# Minibinder variants against an Activator of Hsp90 ATPase homolog 1-like protein

The target was the Activator of Hsp90 ATPase homolog 1-like protein from Actinomycetes, or possibly one domain of it.

Target sequence: MAEARTTAVETTVAATAERVWSALTEPGRISQWFGWEHEGLADEIRFIFVDHARPTPPDRIGMAGGQEIQLVGDGDRTRLRVVLPPPGGGEPWDAIAEGWRTFFEQLRFLLERRPSGRRRTVHLTGAATGAQALAALDAAGPAERWHDSPRQRIVVDAGGRLIGVAAGAPLGSSADVSPVSLTVSAYGVDEAELDRLRREWSDRWQAAVAAAG

Starting binder sequence: MRGVMFLSEKNLEELKRIYRKVNGKDEKDIIATRKGGVYQVEVEVSPKLYKELQAFLMKHPYYMFIVV

Modelled complex:
């Protein structure tokens, strides 16, 4: 009954289970894919992945709050999954589940594309329709699709940066205003380039999201 | 259920506003402990509070709850 898979997040990574396990369990690697930069990120990573994680090598990590990360390896591919207990179930949108979806796709990018250098981020939020959030992403021009699901789209731009939008309503819908976010992950960039990215994406985001009512 | 979050002072004040909106009372159930430049914050999260926190959770990169 309570074990139903009502809230589970999964992606398949083109990497061995050993590489995925290493990225999930080596503290120095977690900021390269988890979350986005904020003043509490290091403390959050320590809480989640060091202090309250209970690994059962080679394929399970018990987490705080009854969550569990699970790996199923199949040669050079790995199914990566997290199971979330109630109360996360039953809602058409759940911020915690969508956060894991974003983070797992950022991990997939790290392992498949193997970018060089330290990850830096831009993270923008607002209230808008899914169509408005998606329009901000489309305004940056052609990009490679990385992930597409009802409430998230993630692309790789020409400069090799990972850019994702997430919304509490379906992307492409103009019907409902919901929380929306955009996250840029850029590897090996200096402060000047990061400032340029922040300015460019802030301008695009404001143009698309400020038109919301 | 108990939530654990790592918040700046500004974000802790926002959590308190949301808590008061939902519960209609002082936020004495919110426990905040300073950890360097942020607060480790523990709070009892009812299903009603959880629904009201969704936008807040999307803006802040912490998604962990301690089940008691």
């Amino acid at each position: 009954m309570a074990e139903a898979r009502t809230t589970a997040v999964e992606t398949t990574v083109a990497a061995t289970a050993e590489r995925v396990w290493s990225a999930l369990t080596e503290p120095g690697r977690i900021s390269q894919w988890f979350g986005w930069e904020h003043e509490g990120l290091a403390d959050e990573i320590r809480f989640i992945f060091v202090d309250h994680a209970r690994p059962t090598p080679p394929d399970r990590i018990g987490m705080a709050g009854g969550q569990e990360i699970q790996l199923v390896g199949d040669g050079d591919r790995t199914r990566l999954r997290v199971v979330l207990p109630p109360p996360g179930g039953g809602e058409p949108w759940d911020a915690i589940a969508e956060g894991w979806r974003t983070f797992f796709e950022q991990l997939r990018f790290l392992l498949e594309r193997r970018p060089s250098g330290r990850r830096r981020t831009v993270h923008l939020t607002g209230a808008a329709t899914g169509a408005q959030a998606l329009a901000a992403l489309d305004a940056a021009g052609p990009a490679e699709r990385w992930h597409d699901s009802p409430r998230q789209r993630i692309v790789v731009d020409a400069g090799g940066r990972l850019i994702g939008v997430a919304a509490g309503a379906p992307l492409g819908s103009s019907a409902d205003v919901s929380p929306v976010s955009l996250t840029v992950s850029a590897y090996g960039v200096d402060e000047a380039e990061l400032d340029r990215l922040r300015r460019e994406w802030s301008d695009r985001w404001q143009a698309a999201v400020a038109a919301a009512g | 259920m108990r939530g654990v979050m790592f918040l700046s002072e500004k974000n802790l004040e926002e959590l308190k506003r949301i808590y008061r909106k939902v519960n209609g009372k002082d936020e004495k159930d919110i426990i905040a402990t300073r950890k360097g430049g942020v607060y480790q914050v523990e709070v009892e999260v009812s299903p009603k509070l959880y629904k009201e926190l969704q936008a807040f959770l999307m803006k802040h990169p912490y998604y962990m709850f301690i089940v008691v």

All structures and effects on binding here were computed, not measured, and reflect how a structure prediction model judged each interface.

## V38L and Y63R

The starting design served as the first parent. Its strand residue Val38 lay against target Glu39 and Gly40, and its loop residue Tyr63 against Ile96. With V38L and Y63R, predicted affinity was lower.

Leu38 kept the same partners, but Arg63 moved to target Trp36, and binder Met64 lost target Ala64. A charge may have suited this nonpolar patch poorly, though the two mutations were not separated.

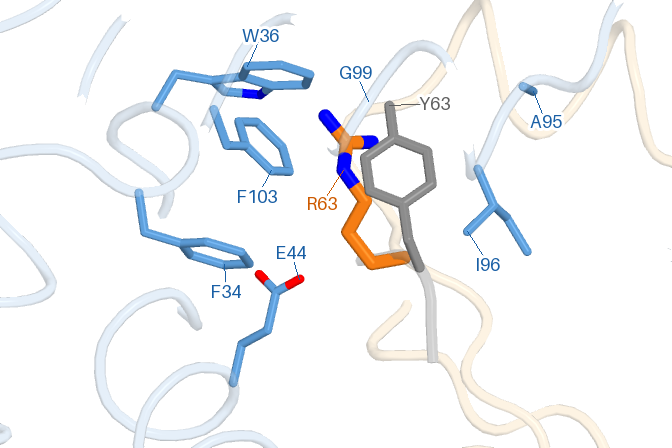
Y63R near target Trp36 and Ile96, with the old side chain gray, the new one orange and target residues blue. These views use one predicted model apiece and draw its polar contacts as dashes; a bond that most other predictions lack is treated as absent in the text.

## V38F and M58S

V38F enlarged the side chain beside target Glu39 and Gly40. M58S shortened a methionine in the binder's second helix that reached target Trp93, Ala166, Ala167, Pro179 and Val180. This candidate was expected to be a much weaker binder.

It could not be placed reliably on the target. Serine was plausibly too small and polar for the methionine's hydrophobic site, although Phe38 may also have interfered.

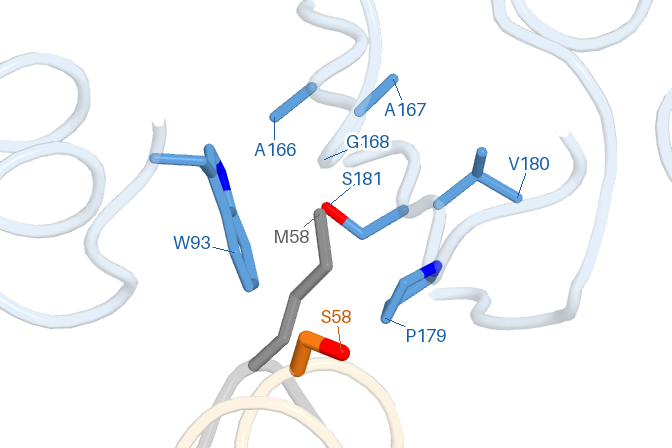
M58S overlaid on the parent's pose, with target Trp93, Ala166 and Pro179.

## Q54I and P61L

In the parent, helical Gln54 rested on target Trp93 and hydrogen-bonded to the Ala95 backbone, while loop residue Pro61 touched target Trp36 and His38. Together, Q54I and P61L were strongly disfavored by the calculation.

No dependable pose emerged. Isoleucine cannot make a side-chain hydrogen bond, which offered one explanation, but removing proline could also have altered the loop.

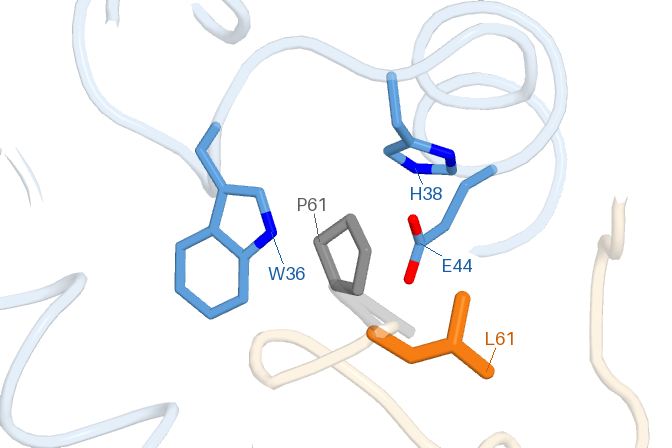
P61L overlaid on the parent's pose, with target Trp36, His38 and Glu44.

## M58T and F65V

M58T replaced the methionine lying between target Trp93 and Pro179. F65V changed a residue in the binder's last strand that touched target Ile96 and shared a backbone hydrogen bond with target Gly65. The candidate was predicted to bind worse.

The pose shifted: Thr58 reached only Pro179, and Val65 kept Ile96 but lost the backbone bond. Binder Lys35 also approached the like-charged target Arg46. Thinner packing and some repulsion probably contributed.

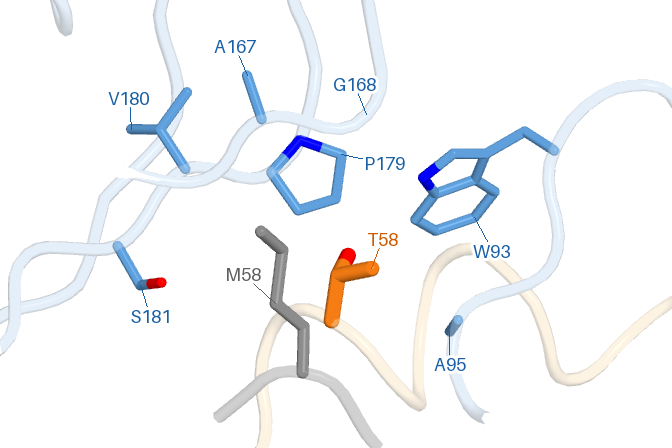
M58T with target Trp93, Ala167 and Pro179.

## Y50I and Y63G

Y50I and Y63G removed two binder tyrosines that touched target Ile96. Tyr50, in the second helix, also lay against target Asp94 and hydrogen-bonded to it. The pair was predicted to diminish binding.

In a shifted pose, Ile50 had no lasting contact and Gly63 only grazed target Trp36 and Glu44. New contacts elsewhere apparently could not make up for the missing rings and hydrogen bond.

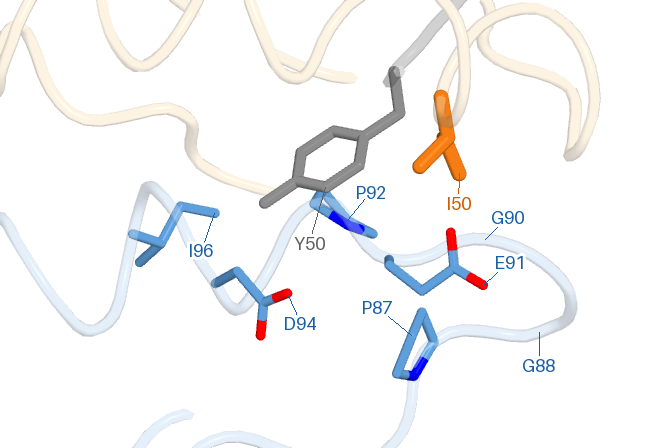
Y50I with target Asp94 and Ile96.

## M58S and P61F

M58S trimmed the side chain spanning target Trp93, Ala166 and Pro179, and P61F put an aromatic ring where proline had met target Trp36 and His38. Predicted affinity was far lower.

The binder's placement was too uncertain to assign contacts. Both candidates with Ser58 fared this way, which pointed to lost methionine packing without isolating it.

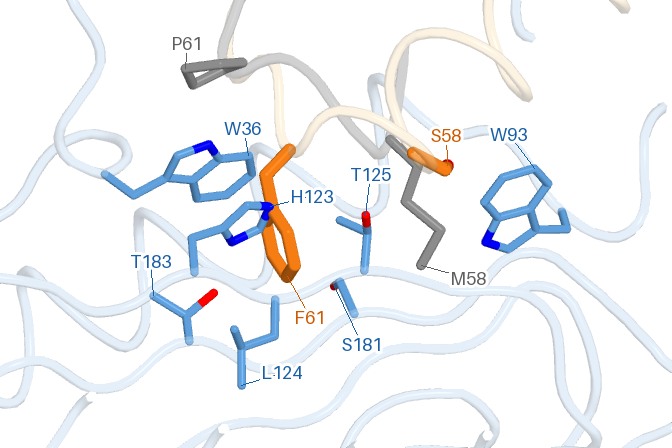
M58S and P61F overlaid on the parent's pose, with target Trp36, Trp93 and His123.

## S8Y and Y50N

S8Y changed a binder loop residue with no steady partner, while Y50N replaced the tyrosine on target Asp94 and Ile96. The calculation disfavored this candidate.

Tyr8 reached target His38 and Glu39, hydrogen-bonding to the latter's backbone. Asn50 turned to target Gly90 and the Glu91 backbone, and binder Gln54 left target Trp93 as the pose moved. The new bonds seemed a poor trade for the original tyrosine contacts.

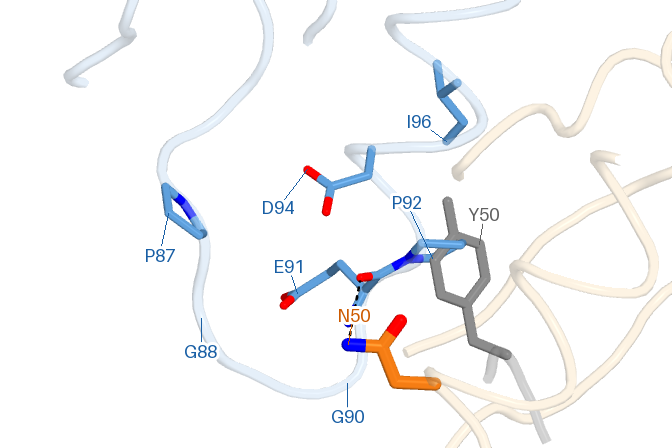
Y50N with target Gly90, Glu91, Asp94 and Ile96.

## Q54L and Y63W

Q54L removed the amide that bonded to the target's Ala95 backbone, and Y63W enlarged the ring beside target Ile96. The candidate was predicted to bind much worse than the parent, still the starting design.

The model gave no trustworthy arrangement. As with Ile54, a missing hydrogen bond was a plausible cause, though tryptophan's bulk could not be excluded.

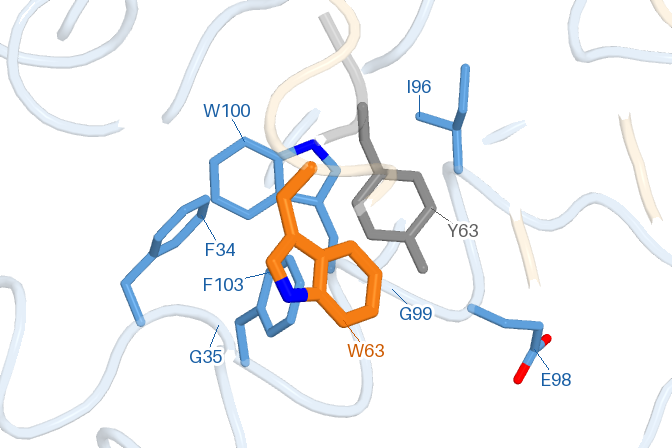
Y63W overlaid on the parent's pose, with target Ile96, Trp100 and Phe103.

## P61I and V68D

P61I replaced the loop proline against target Trp36 and His38. V68D changed the binder's last residue, which had no consistent contact. The pair was predicted to boost binding, and this candidate became the parent.

The binder shifted, with Ile61 against target His123 and Ser181 and Asp68 hydrogen-bonded to the target's Gly65 backbone. Binder Tyr63 gained target Ile48, and binder Phe65 gained target Phe47, while some nearby contacts were lost. Either the new bond or a repacked loop could have supplied the gain.

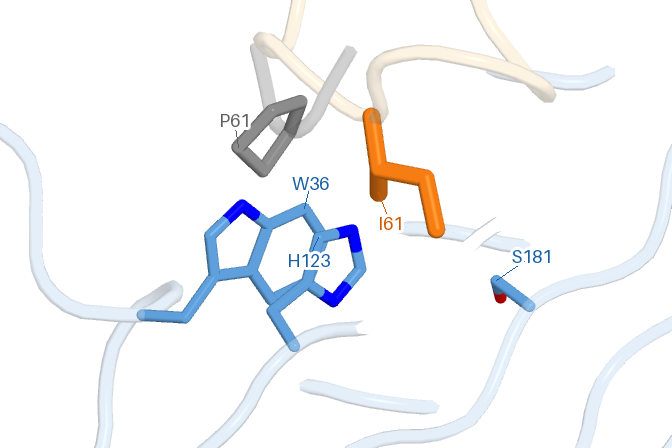
P61I with target Trp36, His123 and Ser181, the earlier binder overlaid on the new pose.

## K35Q and Q54M

K35Q neutralized a strand lysine that only brushed target Asp43. Q54M replaced the glutamine on target Trp93 and Ala95. Predicted affinity fell far below that of the new parent.

New contacts could not be assigned with confidence. Methionine resembles glutamine in length but lacks its amide, suggesting that size alone was not enough at position 54, although K35Q may have contributed.

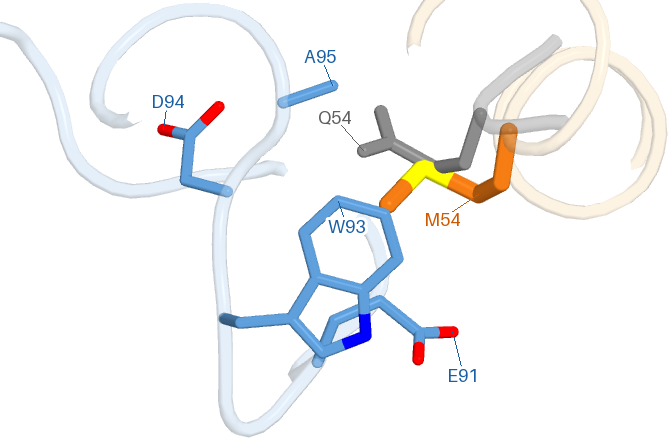
Q54M with target Trp93, Asp94 and Ala95.

## Y50H and H60M

Y50H and H60M both altered the second helix. In this parent, Tyr50 touched target Pro87, Asp94 and Ile96 and hydrogen-bonded to Asp94, whereas His60 scarcely reached target Trp36 and His123. The calculation strongly disfavored the pair.

No well-defined complex was obtained. The shorter histidine may have been unable to bond to Asp94 while covering Ile96, but the effect of Met60 remained unknown.

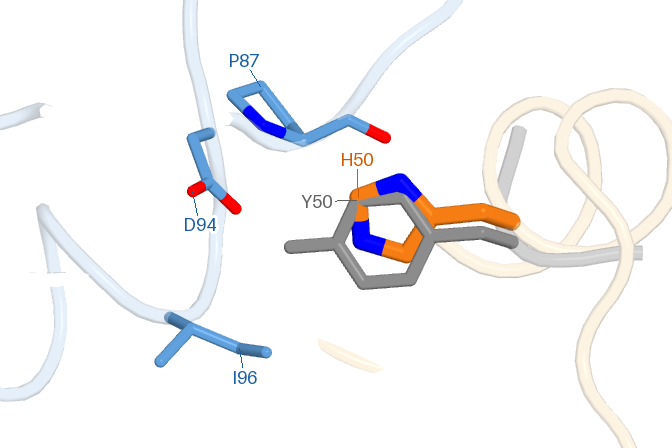
Y50H with target Pro87, Asp94 and Ile96.

## V4Y and Q40W

V4Y and Q40W put large aromatics at two binder strand positions that already touched target Phe47. The result was expected to be a weaker binder.

Both new rings met Phe47, but binder Phe6 lost its contact there. They probably crowded an existing partner off this target helix without reaching anything new.

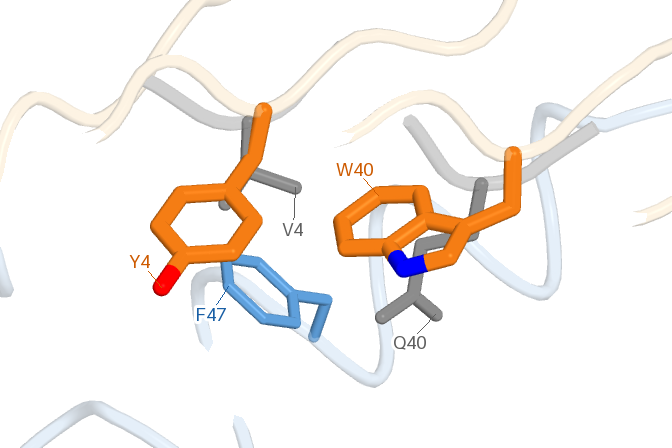
V4Y and Q40W with target Phe47.

## Y50L and Q54Y

Y50L and Q54Y changed neighboring helix turns whose side chains hydrogen-bonded to target Asp94 and the Ala95 backbone, respectively. They were predicted to diminish binding sharply.

The pose was unresolved, but both bonds may have been lost. Every candidate that replaced Gln54 suffered a large predicted loss, consistent with a need for its particular reach and polarity, though each carried a second mutation.

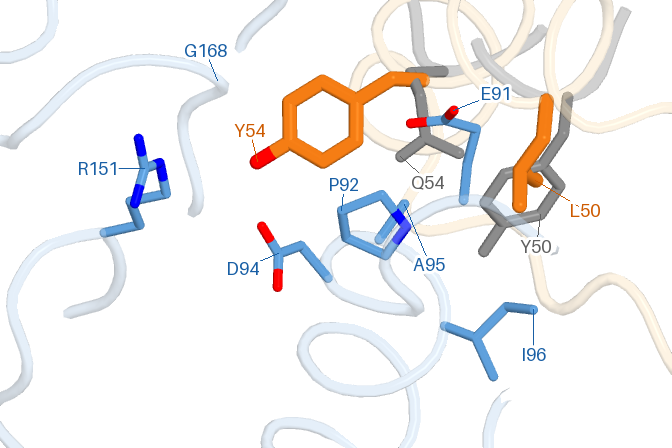
Y50L and Q54Y with target Asp94, Ala95 and Ile96.

## A55V and M58Y

A55V enlarged a helix residue that lightly touched target Pro179. M58Y replaced the methionine against target Trp93, Ala166, Ala167 and Pro179. This candidate was predicted to bind worse.

Val55 settled against Pro179. Tyr58 kept the methionine's partners, added target Ala95 and hydrogen-bonded to the Ala166 and Ala167 backbones. These richer contacts did not explain the outcome.

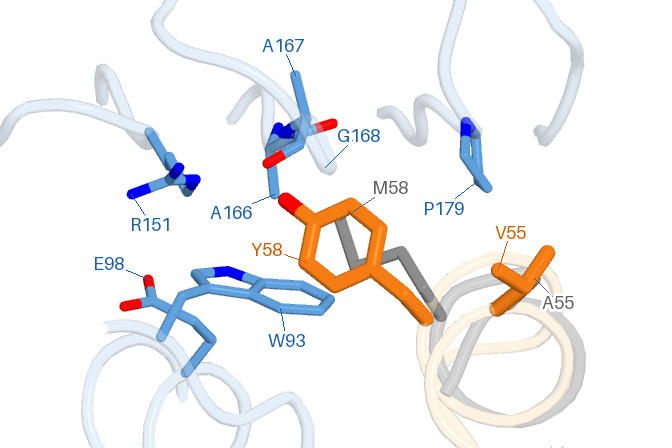
A55V and M58Y with target Trp93, Ala166, Ala167 and Pro179.

## I61K and F65T

I61K introduced a charge where isoleucine lay against target His123 and Ser181. F65T removed a ring that touched target Phe47, Ile48, His52, Met63, Ala64 and Gln67. Predicted affinity was higher, and both mutations were kept.

Lys61 formed a salt bridge with target Glu44 and a hydrogen bond to target His38, while Thr65 retained only Phe47. The polar pairing may have outweighed the lost packing, or the smaller threonine may have let the adjacent loop seat better.

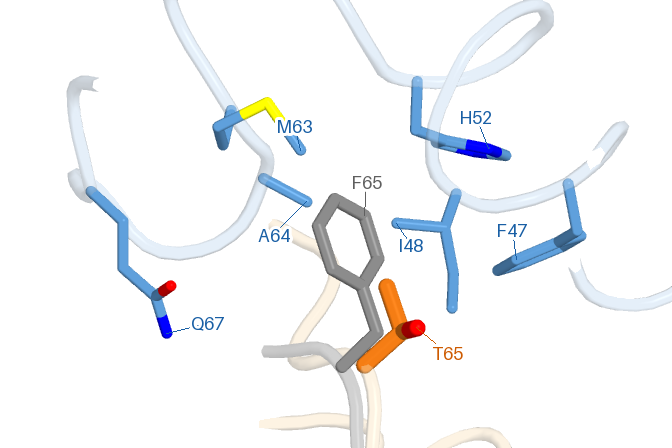
F65T with target Phe47, Ile48, His52 and Gln67.

## The final design and the target's preferences

The I61K and F65T candidate was the best overall. It differed from the start by P61K, F65T and V68D, and was expected to be a far stronger binder.

Final binder sequence: MRGVMFLSEKNLEELKRIYRKVNGKDEKDIIATRKGGVYQVEVEVSPKLYKELQAFLMKHKYYMTIVD

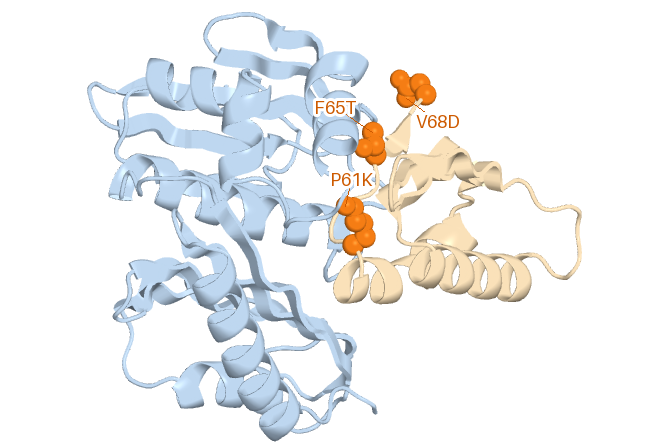
The whole final complex, with the target pale blue, the binder pale orange and side chains that differ from the start as orange spheres.

The predictions favored a binder helix with Tyr50 on target Asp94 and Ile96, Gln54 bonded to the target's Ala95 backbone, and a flexible, nonpolar Met58 among target Trp93, Ala166, Ala167 and Pro179. In the following loop, they favored a positive Lys61 near target Glu44 and His38. Two aromatics completed that loop's interface, with Tyr62 on target Trp36 and Phe103, and Tyr63 on target Ile48, Ile96, Trp100 and Phe103.

On the binder's strands, the preferred arrangement surrounded target Phe47 with Phe6 and the compact Val4, Thr65 and Val67, while binder Ile66 paired its backbone with target Gly65. Binder Asp68 was retained, although its earlier hydrogen bond was not among the final contacts.

The predictions argued against replacing Tyr50, Gln54, Met58 or Tyr63, and against adding bulky rings around target Phe47. Because the mutations always came in pairs, each single-position preference remained an inference.